Designing a minibinder against a Planctomycetota CYTH domain-containing protein

A leucine on one of the target's strands sits at the middle of this site, with arginines nearby and a histidine-bearing loop to one side. The target is a CYTH domain-containing protein from a Planctomycetota bacterium, and the binder is a helical protein of 92 residues. All structures and binding changes here are computed, not measured.

Target sequence: MAMRELEAKLTVPDEGAFRALASLTRIGSVRVSWRGCRLQQDTYADTRSLRLLRAGYACRLRHVGHRAFATLKGLGGAAGCLHEREEFEEEVDNPSVGALLRMGEPPGSMVRWLAGDEQVVPLFTLVTLRRLATGSHGPHHCFDVMLDRARFFGPGGEMTLLEVELESVDGDRALLEAAASELRREYGLEASGLSKFERGLRWAGLAPGPLPRTGRGKATD

Starting binder: MSAREKLEEIKSKLEKIRERINKLKANKDKMSPKEREDKEYQILWDLQQTEEELKEVKTDDEEIKKEKEKTKNELKKLLKEIDELIEAFLKQ

Folding the sequences together gives this model.
Amino acid sequence: MAMRELEAKLTVPDEGAFRALASLTRIGSVRVSWRGCRLQQDTYADTRSLRLLRAGYACRLRHVGHRAFATLKGLGGAAGCLHEREEFEEEVDNPSVGALLRMGEPPGSMVRWLAGDEQVVPLFTLVTLRRLATGSHGPHHCFDVMLDRARFFGPGGEMTLLEVELESVDGDRALLEAAASELRREYGLEASGLSKFERGLRWAGLAPGPLPRTGRGKATD
Amino acid sequence: MSAREKLEEIKSKLEKIRERINKLKANKDKMSPKEREDKEYQILWDLQQTEEELKEVKTDDEEIKKEKEKTKNELKKLLKEIDELIEAFLKQ
């Protein structure tokens, strides 16, 4: 099932900034209420020539608790630090390429179409500790806050990426933009131009050179 | 496996996780940062899996429903405890 997400994604430069963000109680007028944390494991998959990436998508197999999900996420739709992206996600029996490709609907059907006759293979895995918060004006839920510590694992060892994401709940683009701008000013954060997939590819030495910063629908090659 | 049997297995897992949390609290200052992080992550992962198992316990028996709710509350308490340990570690 396709969904459109409106989010801001910011790279956290160091552990000090990360700890300060973990202590937030508000962003401007929006109260931040921390709800706990969860672990999730993601395996990113593509063809060896990166046909899904070249079409503007990241393919992810996620494992959380006993549940598994296959996701195909559009990489375009950026305006400043905000991203508005397509997402096709379905629960699967297990977080494998096989389970994904057996699906008759998106994301499986789209992945088969985009991959053509190339084999889809897992490329790298990351484990993310995600701290979750709600951002609210009184009883009104404005956006979610995700503070991520993602650890990438591959042949070259491991890497840690620190990020904060703001995901709109009510669709208020102006509020989300203001919140992201305040975090950038207050904590020295940078807008994230690359997805976790693109960063993982670069880290793993699998990227084909400069990667597109937007998806096919909004691509500037 | 019956609802009673599934619930007792879950309660046993939570008791073992409680012991792991207590051991972690007692030994955290003697661990490397990576060792502590790995143990915290393993505990959190196991709690997440156990939470999903508990959701799958289905019953019409009112006594078992009450025990399931008590078990859910203990699980939430353990999740809060591990979250606090992780948060304390992040703030060091």

The binder's second helix lies across that leucine, target L39, and its third helix meets target C37 and R131. Each design is compared with the parent sequence, meaning the best one so far.

The first design substitutes Q to R at position 48, in the second helix. Binder Q48 rests against target R38 and L39 and hydrogen-bonds to the L39 backbone. If the binder takes on this substitution, its engagement will likely be impaired. No reliable bound arrangement emerges; a longer, positive side chain may fit poorly beside target R38.

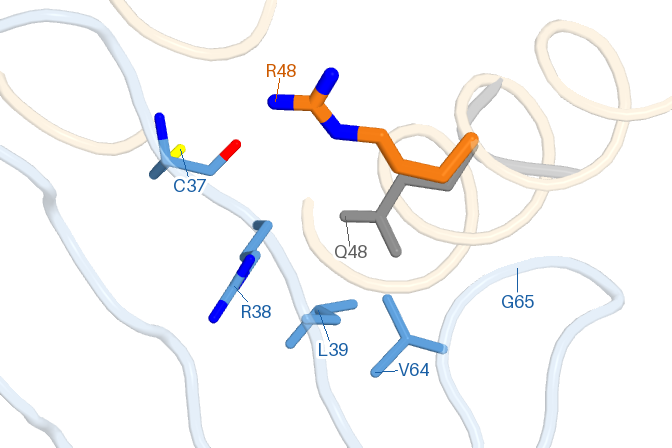
Q to R at position 48, overlaid on the parent's pose near target R38 and L39, with the old side chain gray, the new one orange and target residues blue. Dashes in these pictures mark polar contacts in a single prediction; only those that persist from model to model count as bonds in the text.

Q to M at position 92 alters the binder's terminal residue, which only grazes target R19. Predicted binding is about unchanged. Methionine stays just as peripheral, although binder K91 gains a hydrogen bond to target S23.

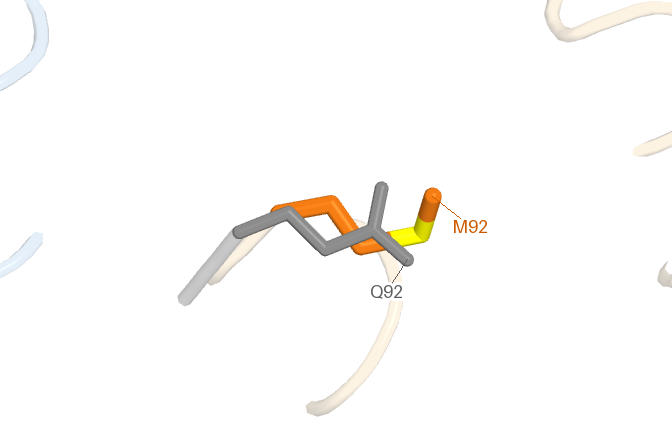
Q to M at position 92, with no target residue near enough to draw.

E to D at position 37 shortens a second-helix acid that lightly brushes target R151. The substitution is expected to lower affinity. The variant has no dependable docked structure, and so faint an original contact does little to explain the loss.

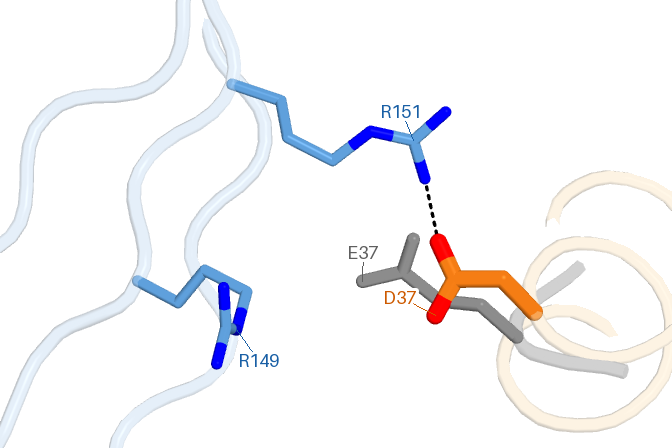
E to D at position 37, beside target R149 and R151.

E to I at position 52 replaces a second-helix residue lying against target loop residues H66 and R67. All told, the variant is predicted to bind no differently. Isoleucine keeps those contacts and adds G65, while binder Q49 loses its hydrogen bond to H66 and binder D83 leaves target C37. Gains and losses may cancel.

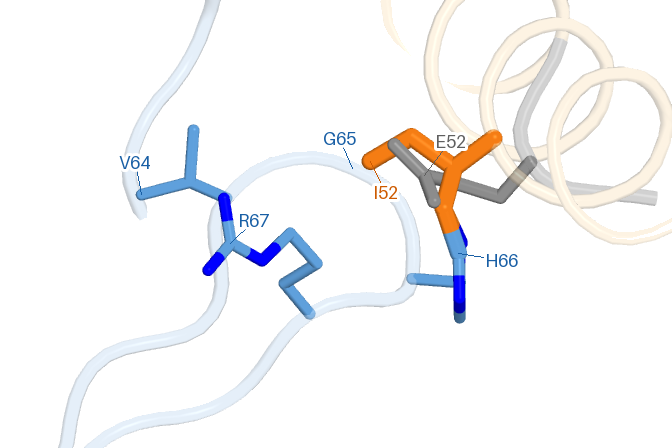
E to I at position 52, with target G65, H66 and R67.

D to N at position 83 changes a third-helix residue that leans on target C37. Versus the parent sequence, this variant is probably the stronger binder. Asparagine hydrogen-bonds to the C37 backbone, plausibly because its amide can donate a hydrogen where aspartate cannot. Binder E87, L90 and K91 also settle against target R131, L129 and A22, respectively. This design becomes the parent sequence.

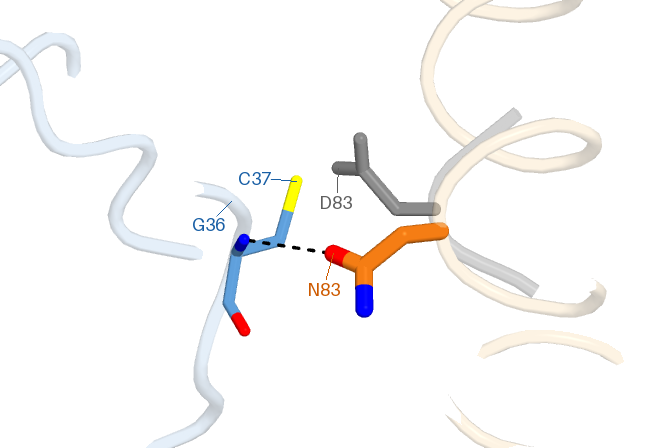
D to N at position 83, next to target G36 and C37.

E to S at position 87 removes a third-helix acid that lies along target R131 and forms a salt bridge with it. Carrying serine, the binder is predicted to attach less firmly. The short, neutral side chain scarcely reaches R131, and binder L44, L90 and K91 lose packing contacts, though N83 picks up target G36. The charge pair probably helps seat this helix.

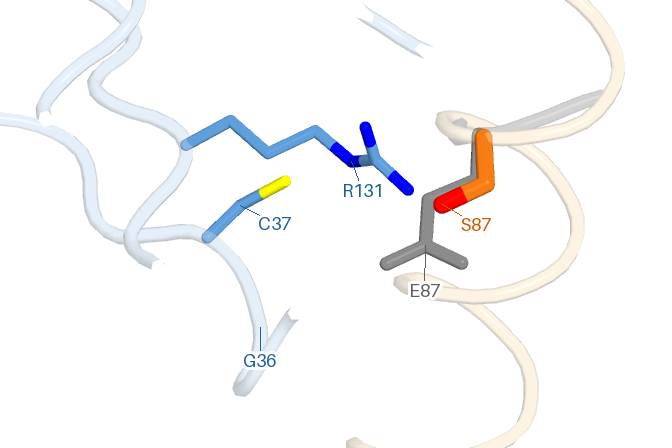
E to S at position 87, facing target R131.

Q to S at position 48 returns to the glutamine that touches target R38 and bonds to the L39 backbone. With this substitution, engagement will likely be severely impaired. The binder's placement is again uncertain. Since both a longer and a shorter residue fare worse, glutamine's reach and neutral amide seem well matched to this backbone.

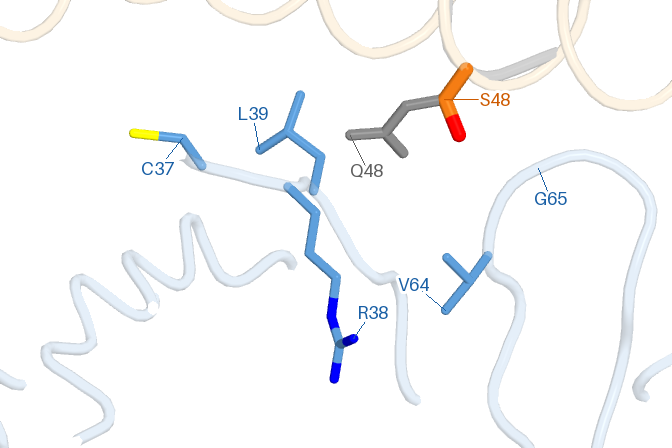
Q to S at position 48, overlaid on the parent's pose near target R38 and L39.

K to V at position 91 replaces a third-helix lysine that contacts target A22 and sits near the similarly charged R131. Computed binding stays about the same. Valine still meets A22, and removing the like charge brings no evident benefit, suggesting that any repulsion is mild.

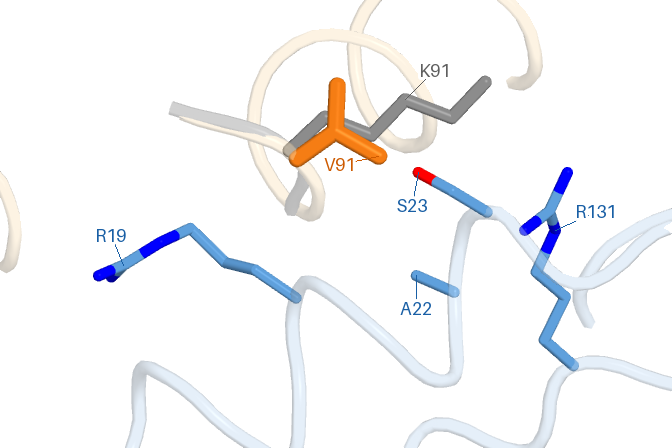
K to V at position 91, near target A22 and R131.

W to Y at position 45 changes a second-helix aromatic resting on target L39 and H63. The substitution is expected to lower affinity. Tyrosine touches the same residues, so the contacts alone do not explain this; its smaller ring may cover them less fully.

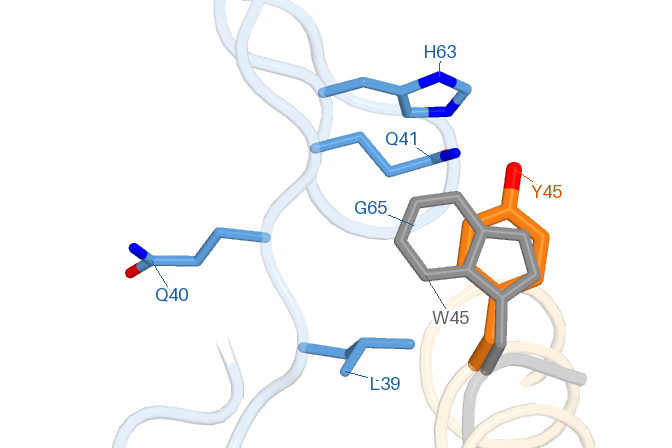
W to Y at position 45, against target L39 and H63.

E to D at position 37 recurs on the N83 parent sequence, where the glutamate forms a salt bridge with target R151. All told, the modelled variant binds more weakly. Aspartate makes no lasting contact, and the salt bridges from binder K34 to target E158 and binder D38 to target R151 also disappear. Charge is conserved, so reach is the likely issue, consistent with the earlier result.

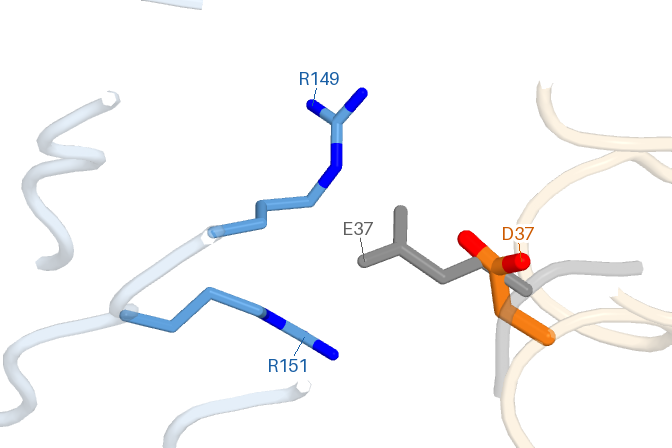
E to D at position 37 in the N83 background, with target R149 and R151.

E to G at position 52 removes the side chain that now lies against target G65, H66 and R67. Versus the parent sequence, this variant is probably a much stronger binder. Glycine hardly meets H66, and binder Q49 and E53 each lose an interaction with that histidine. Contacts do not account for the gain. Because isoleucine also removed the charge without helping, relief of crowding at the loop is a plausible reason. G52 joins N83 in the parent sequence.

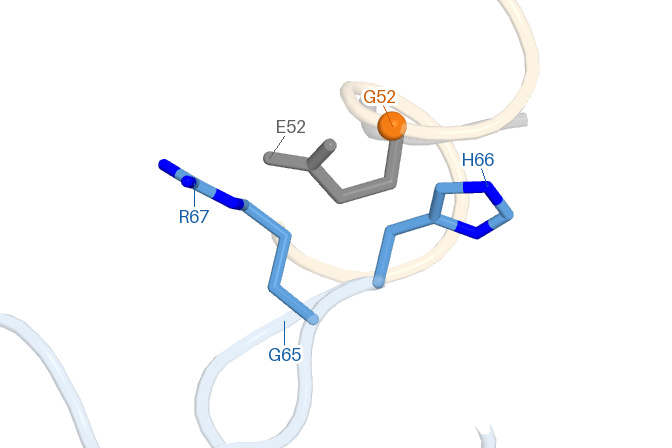
E to G at position 52, beside target G65, H66 and R67.

Y to W at position 41 enlarges a second-helix aromatic lying on target L39 and L129. Carrying tryptophan, the binder is predicted to attach more firmly. The ring additionally reaches target V127, R149 and R151, and binder E37 gains a salt bridge to R149. A broader ring probably suits this hydrophobic patch and its bordering arginines. W41 is carried forward.

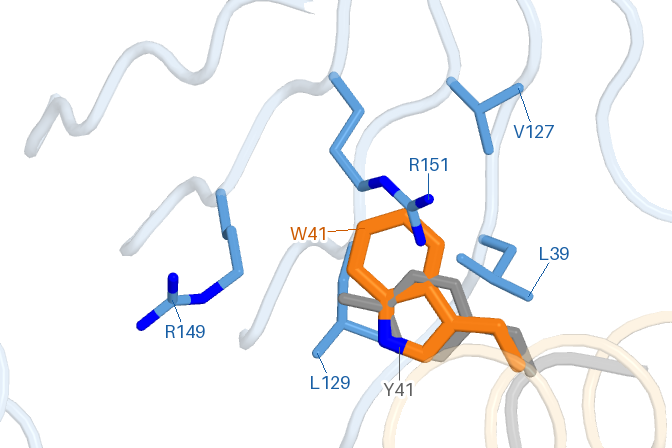
Y to W at position 41, among target L39, V127, L129, R149 and R151.

L to N at position 90 replaces a third-helix leucine nestled against target L129. If the binder takes this on, engagement will likely be impaired. Asparagine only skims target R19, L129 and R149, and a new contact between binder I86 and target C37 does not compensate. A polar amide is presumably a poor partner for leucine.

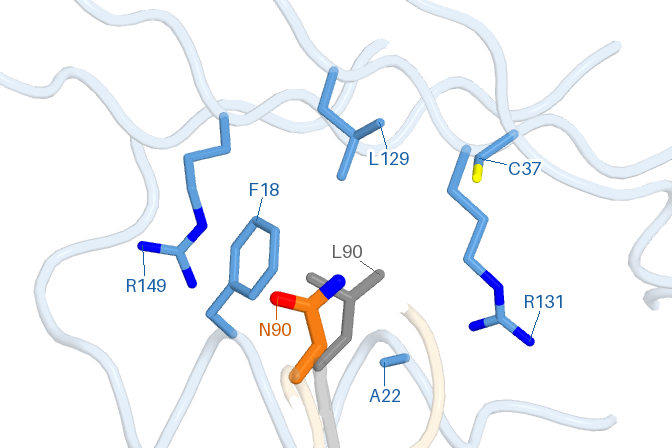
L to N at position 90, near target L129 and R149.

E to K at position 56 reverses the charge of a second-helix residue touching target H66. Predicted binding is essentially unchanged. Lysine has no persistent partner on the target, so the original contact seems dispensable.

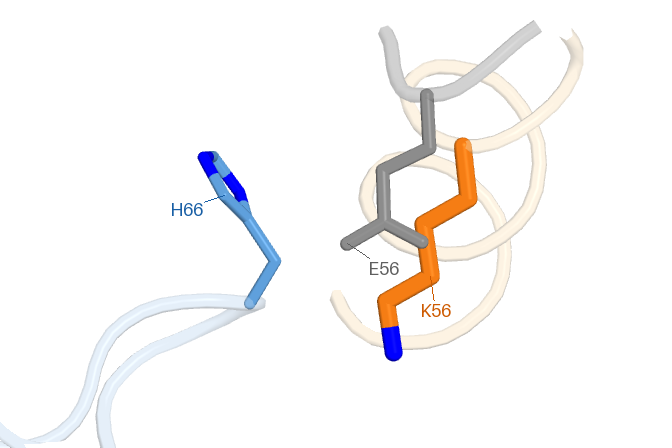
E to K at position 56, near target H66.

D to Q at position 38 neutralizes a second-helix acid that forms a salt bridge with target R151. The substitution is expected to leave affinity intact. Glutamine makes no stable contact, and binder E37 loses its bridge to target R149. Both pairings appear to add little.

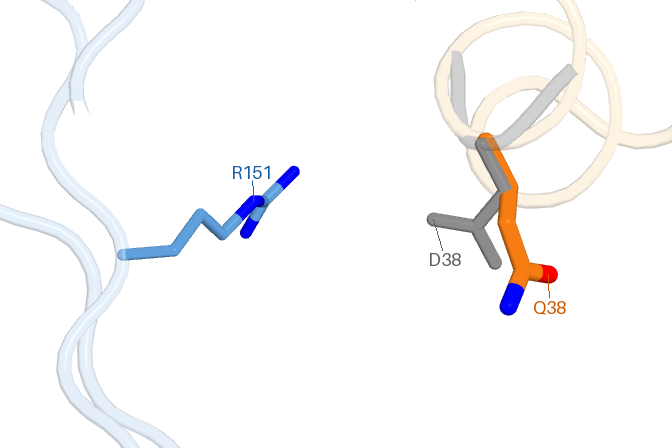
D to Q at position 38, near target R151.

The best design combines D to N at position 83, E to G at position 52 and Y to W at position 41. It is predicted to bind far better than the starting sequence, with a confidently modelled interface.

Final binder: MSAREKLEEIKSKLEKIRERINKLKANKDKMSPKEREDKEWQILWDLQQTEGELKEVKTDDEEIKKEKEKTKNELKKLLKEINELIEAFLKQ

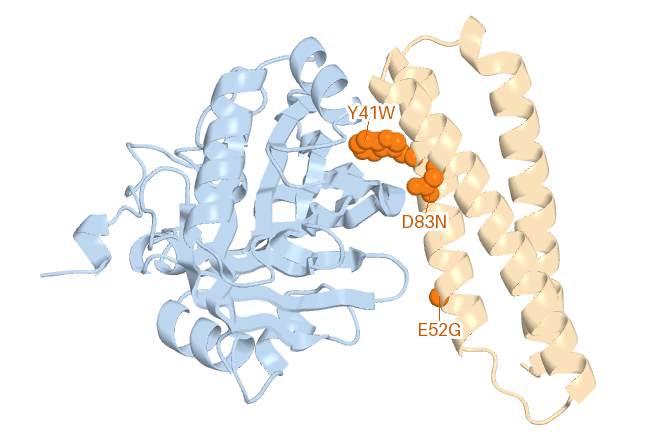
The final complex, with the target pale blue, the binder pale orange and side chains that differ from the start as orange spheres.

For this target, the predictions favor broad aromatics around target L39, with tryptophan preferred to tyrosine at binder positions 41 and 45. Binder L44 also covers that strand, and hydrophobic L90 meets target L129. They favor neutral amides facing the target backbone, binder Q48 at L39 and N83 at C37, and full-length glutamates at positions 37 and 87 to reach target R151 and R131. Beside the target's H66 loop, glycine is preferred at position 52.

Binder positions 38, 56, 91 and 92 tolerate the substitutions tried. The predictions argue against replacing Q48, shortening the glutamates at 37 and 87, making position 90 polar, or keeping a bulky side chain at 52.